# Mutating a minibinder against a DUF7079 domain-containing protein

The binder covered a helical surface on its target, a DUF7079 domain-containing protein from Burkholderiaceae. Leucine, isoleucine and tyrosine side chains formed a nonpolar strip along this surface, bordered by arginines and a glutamate. The starting design, a minibinder of 64 residues, laid two helices against the strip.

Target sequence, possibly a single domain of the protein: MGNPIDEKEKERIWATMAEFFVDNEIDYDYHAAKICAYPLQDLKEIFFREVAPVCGPNILTPIPPVWLSFDDEWVVREVKELLSKCRKSPLFRIRHELNVLYFRATLRHIWPEVEQAIKRQKDSGKRD

Starting binder sequence: SVEDDFRALARLAIQLIEFIANGGKGDDDDDGSDEDNIREIRYNIYKMASLLPYLLRRYAEENA

All structures and binding outcomes described here were computed, and none was measured in an experiment. In each round a script mutated the template, meaning the best design up to that point, and the variant was compared with it.

## The nonpolar strip

Round 1 made L12K in binder helix 1, and the predicted effect was a large loss of affinity. In the template, L12 rested against target I94, E97 and L98, whereas the lysine variant could not be placed reliably on the target. Lysine might in principle have paired with E97, but the cost of burying a charge beside I94 and L98 probably outweighed that attraction. L12 stayed.

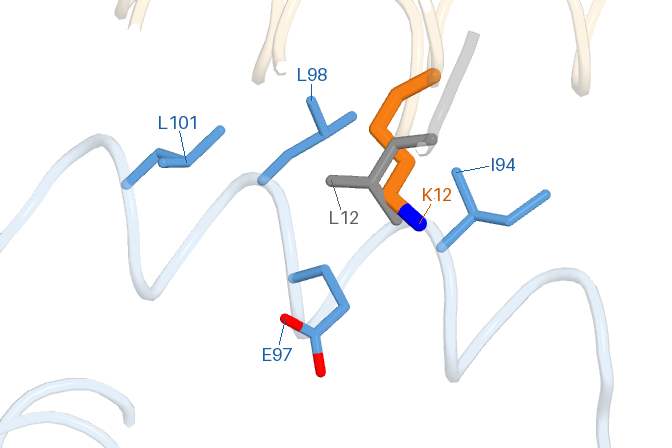
L12K beside target I94, E97, L98 and L101, with the old side chain in gray, the new one in orange and target residues in blue. Throughout, dashed lines are the polar contacts of just the one model drawn; the text counts only contacts that most of the models share.

Carrying I41Y in round 2, the binder was predicted to bind worse than the template. I41, in helix 2, had made a nonpolar contact with target L91, and no dependable model of the complex emerged with tyrosine there. The larger, rigid ring may not have fitted the space that isoleucine filled. The mutation was dropped.

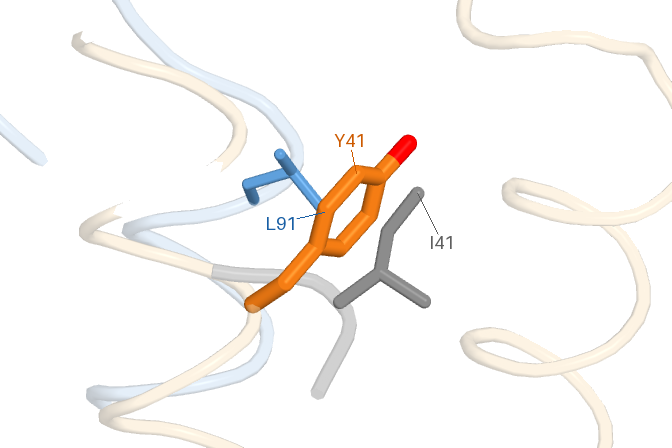
I41Y on the binder, shown with target L91.

## The ends of the covered helix

In round 3, R58Y was computed to be an affinity-reducing change. Binder R58, near the end of helix 2, had lain against target R108. Removing one of a pair of neighboring positive charges might have seemed helpful, but arginines can stack, and binder E61 offered a countercharge through its salt bridge to R108. The variant's placement was uncertain, so the cause remained open, and R58 was retained.

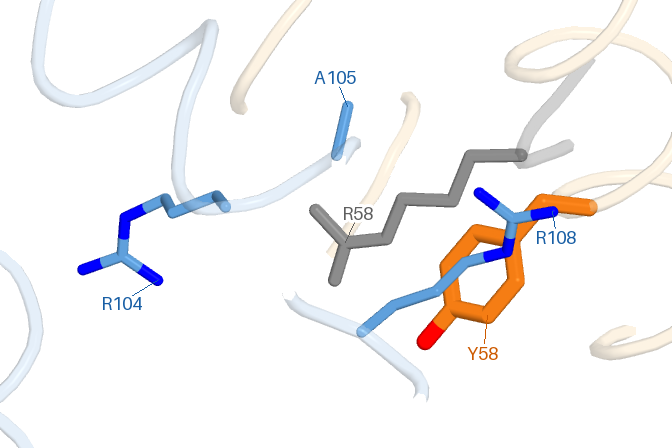
R58Y on the binder, shown with target R104, A105 and R108.

Round 4 introduced Q15I, which appeared in the predictions to compromise binding. Q15, in helix 1, had only grazed target I94, and the variant settled into no convincing binding geometry. The position may have been exposed enough to suit a polar side chain, despite its nonpolar neighbor on the target. The template kept Q15.

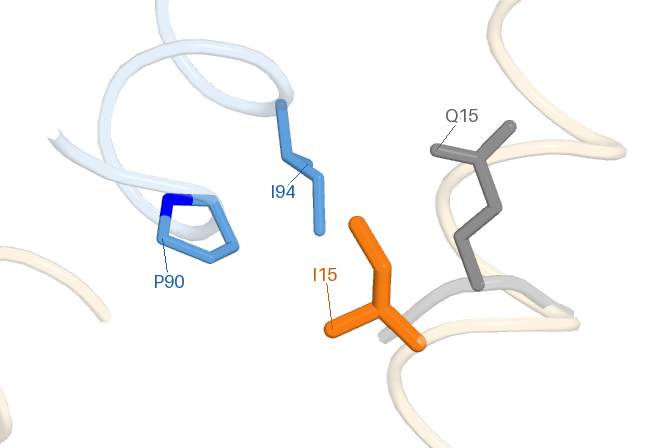
Q15I near target P90 and I94, with the variant laid onto the template's pose.

Round 5 combined Q15I, R58Q and E61N, and the variant's affinity was estimated to be lower than the template's. The mutations replaced the glutamine near target I94, the arginine against target R108 and the glutamate paired with R108. No trustworthy new contacts were available. Neutral asparagine could not have preserved the salt bridge, but Q15I had already been unfavorable alone, so the share of the other mutations was unknown. None was kept.

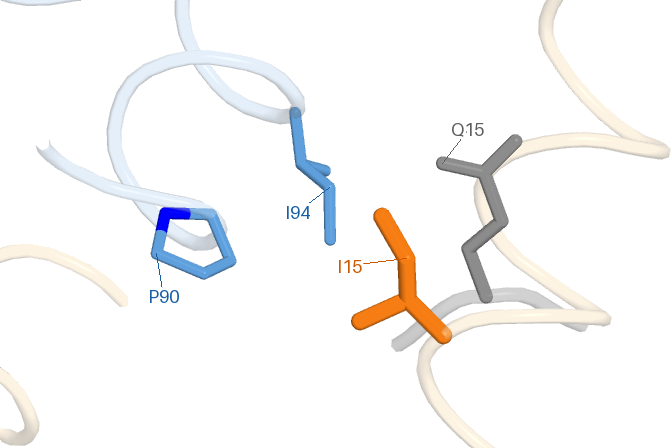
Q15I from round 5 near target P90 and I94, with the variant overlaid on the template's pose.

Under F19Y, in round 6, the predicted affinity moved upward. F19, in helix 1, had touched target L91, and tyrosine held that contact while also reaching target P90. Aromatic rings often sit well against proline, so the broader contact plausibly helped, even though binder N44 lost its contact with target L98. The F19Y variant became the template.

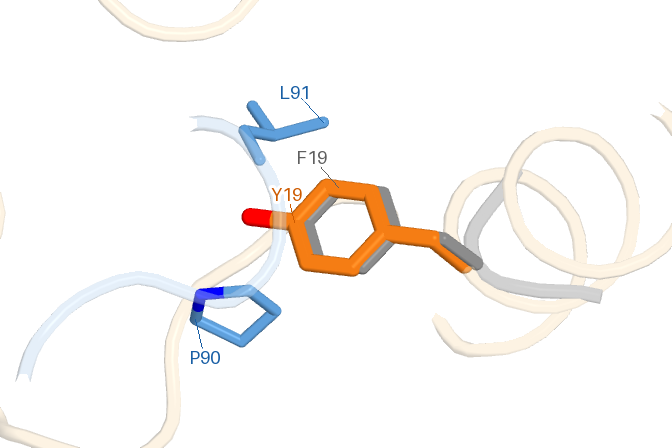
F19Y on the binder, shown with target P90 and L91.

## The middle of the interface and its margins

Round 7 made N44R, which was predicted to be strongly affinity-reducing. N44, in helix 2, had hydrogen-bonded to the backbone of target L91 and R95 while nestling against I94 and R95. The arginine variant gave no credible complex. A long, positive side chain probably could not reproduce the short amide's close approach to the backbone, and it may also have been repelled by R95. N44 stayed.

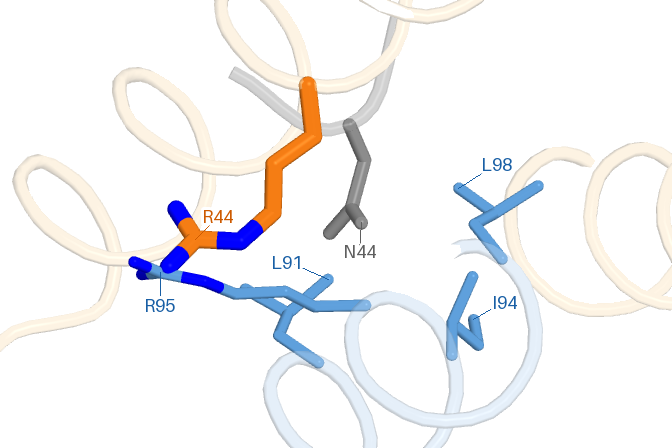
N44R among target L91, I94, R95 and L98, with the variant laid onto the template's pose.

With L12R in round 8, the binder was expected to bind far worse than the template. Leucine again gave up its place against target I94, E97 and L98, and again the variant could not be positioned with confidence. Together with L12K, this suggested that the site needed nonpolar packing more than a positive partner for E97. L12 was retained.

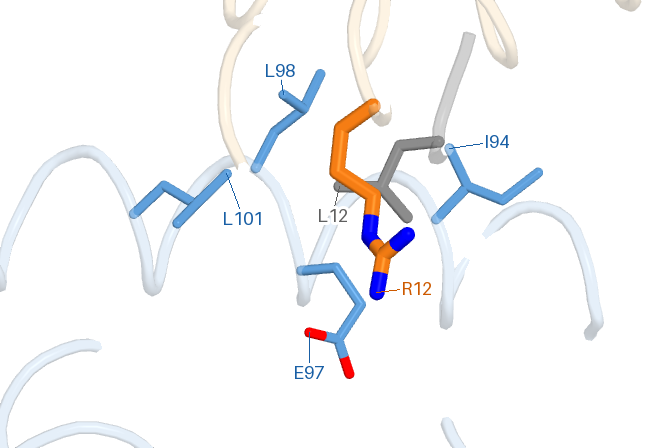
L12R on the binder, shown with target I94, E97, L98 and L101.

For the modelled complex in round 9, S50I was an affinity-reducing change. Neither serine nor isoleucine at this helix 2 position made a lasting contact with the target, although binder N44 regained its contact with target L98. The contacts did not explain the decline. The template was left unchanged.

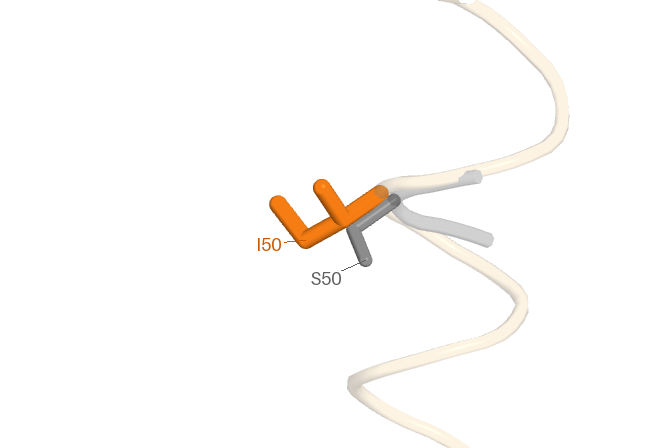
S50I on the binder, with no target residue close enough to be drawn.

Round 10 brought E40A, I41N and Y43E, which together appeared to compromise predicted binding severely. In the template, binder E40 and I41 both touched target L91, E40 formed a salt bridge with target R95, and binder Y43 lay against R95. The variant had no reliable placement, so there was no evidence that E43 took over the salt bridge. Lost packing around L91 and R95 was a likely cause, but no single mutation could be blamed. All were discarded.

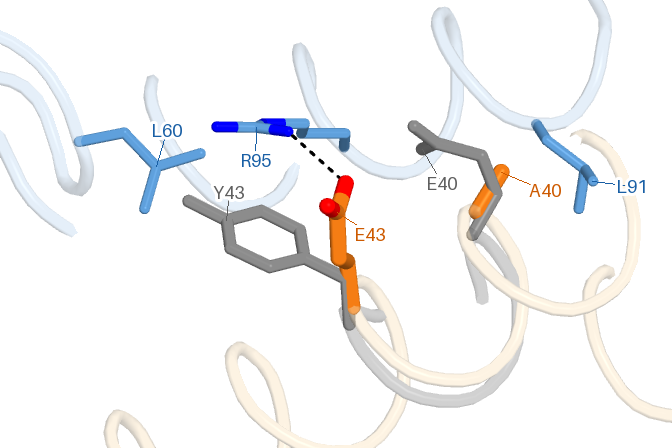
E40A and Y43E on the binder, shown with target L60, L91 and R95.

## The surface from target L91 to T106

In round 11, the affinity of the A8I, Y43I and Y54M variant was estimated to be higher than the template's. In helix 1, I8 touched target L101, as alanine had. In helix 2, I43 kept the contact with target R95 and added L60, in a target loop, while M54 held target Y102 but gave up T106. Binder K47 also gained a contact with R95.

Aliphatic side chains may have fitted this leucine-rich surface more closely, though the contribution of each mutation was not isolated. All three were carried into the new template.

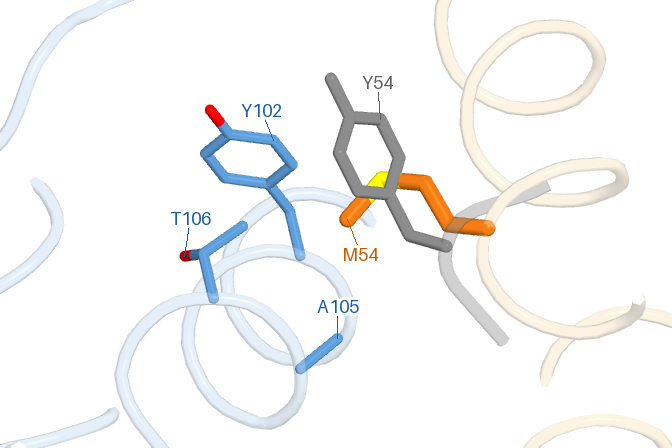
Y54M on the binder, shown with target Y102, A105 and T106.

Under I8A, E40L and K47M, in round 12, the computed affinity barely moved. A8 still touched target L101, and L40 kept target L91 but lost the salt bridge to R95. Binder K47 had lain against target L60, R95 and L98 and hydrogen-bonded to N99. Methionine retained R95 and L98, lost L60 and met N99 through packing alone. Binder N37 gained a contact with target L91. Gains and losses may have cancelled, and the template stayed as it was.

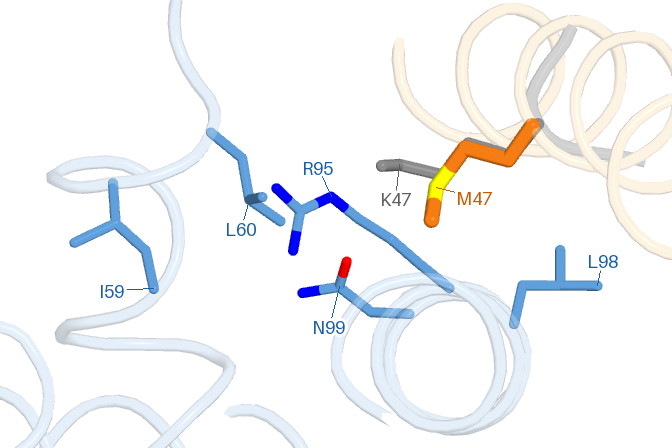
K47M on the binder, shown with target I59, L60, R95, L98 and N99.

Round 13 made E40L, K47M and S50I, a set predicted to be affinity-enhancing. L40 again held target L91 without the salt bridge. M47 gave up lysine's hydrogen bond but spanned target I59, L60, R95, L98 and N99, and I50 reached I59, where serine had made no steady contact. Elsewhere, binder L9 picked up target L101 and binder N37 picked up target L91.

A continuous nonpolar patch against the target loop was a plausible explanation. S50I had been unfavorable in round 9, when it found no partner, so its value seemed to depend on its neighbors. However, this variant differed from that of round 12 at both positions 8 and 50, so I50 could not take sole credit. The variant became the template.

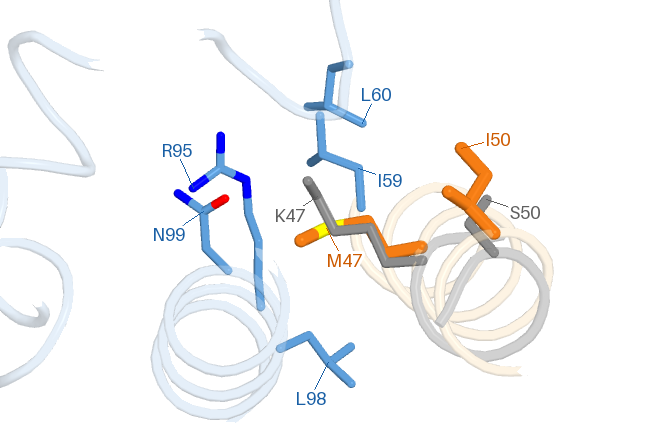
K47M and S50I on the binder, shown with target I59, L60, R95, L98 and N99.

## Around target L91 and L101

Carrying N37D in round 14, the binder was predicted to bind much like the template. Both asparagine and aspartate at this helix 2 position touched target L91. Their shapes are similar, and the added charge may have remained exposed to water. The template kept N37.

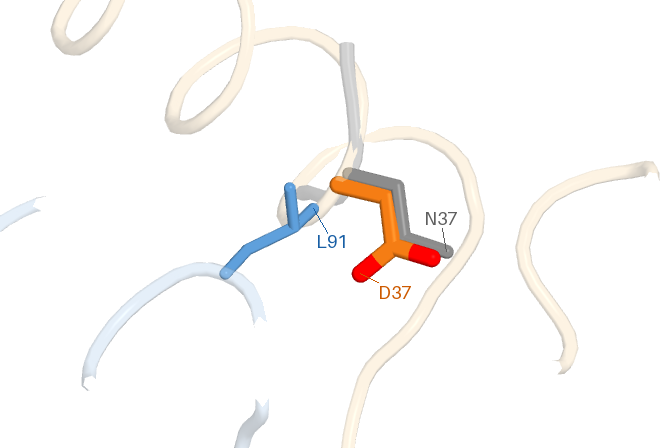
N37D on the binder, shown with target L91.

In round 15, the combination of Q15R, Y19I and N44F was modelled as a strongly affinity-reducing change. Binder Q15 had skimmed target I94, and Y19 by then rested on target L91 alone. Binder N44 had hydrogen-bonded to the backbone of target L91 and R95 while touching I94, R95 and L98. The variant yielded no dependable complex. Phenylalanine could not have made those hydrogen bonds, which fitted the N44R result, but the other mutations may also have contributed. The set was dropped.

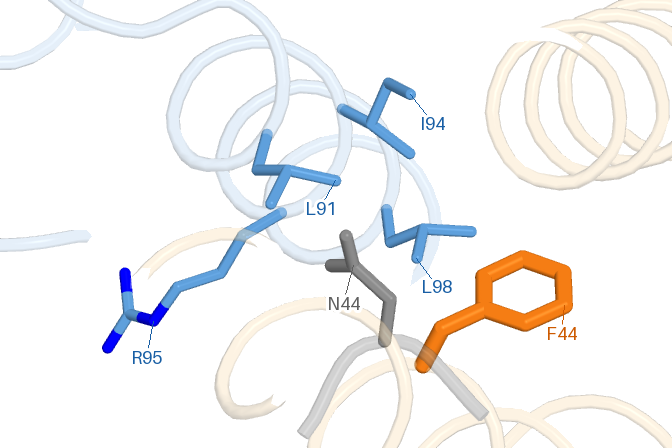
N44F among target L91, I94, R95 and L98, with the variant overlaid on the template's pose.

Round 16 introduced D5Q, I8R and I50V, which appeared in the calculations to compromise binding greatly. Binder D5 and I8 had both touched target L101, D5 had formed a salt bridge with target R104, and I50 had met target I59. The variant's contacts could not be assigned with confidence. Removing a negative charge near R104, putting a positive one against L101 and shortening the side chain facing I59 could each have hurt. None was carried forward.

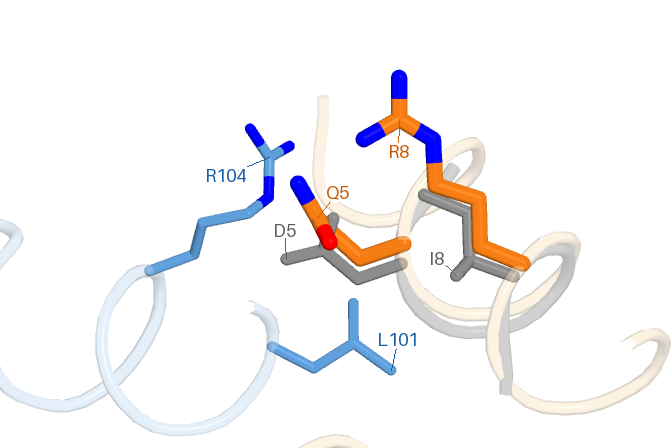
D5Q and I8R near target L101 and R104, with the variant laid onto the template's pose.

## The whole interface

The best design was the template from round 13, which was predicted to bind far better than the starting design and had a confidently modelled interface. It carried A8I, F19Y, E40L, Y43I, K47M, S50I and Y54M.

Final binder sequence: SVEDDFRILARLAIQLIEYIANGGKGDDDDDGSDEDNIRLIRINIYMMAILLPMLLRRYAEENA

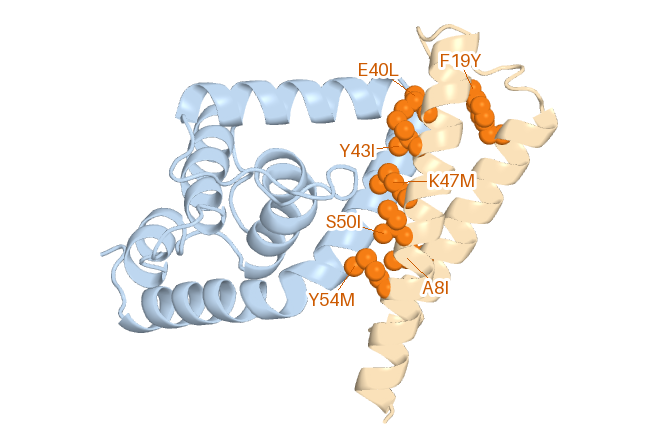
The final complex, with the target in pale blue, the binder in pale orange and the side chains that differ from the start as orange spheres.

The predictions favored a largely nonpolar binder face along the target helix. Binder L12 and M48 covered the region around target L98, I8, L9 and L51 met target L101, and M54 met target Y102. Target L91 was surrounded by binder Y19, L40 and I41, with either asparagine or aspartate tolerated at position 37. Binder I43, Y46, M47 and I50 extended the face onto target loop residues I59 and L60, although the mutations there were favorable only within combinations.

The favored polar residues had specific partners: the small amide of binder N44 against the target backbone, and acidic D5 and E61 opposite target R104 and R108. The acids were never mutated alone, and the best design did without the salt bridge to target R95.

The predictions argued against a positive charge at binder position 12, a bulky replacement at 44, tyrosine at 41 or 58, and isoleucine at 15. Overall, they favored preserving the backbone hydrogen bonds and adding nonpolar side chains where these could reach a nonpolar partner on the target.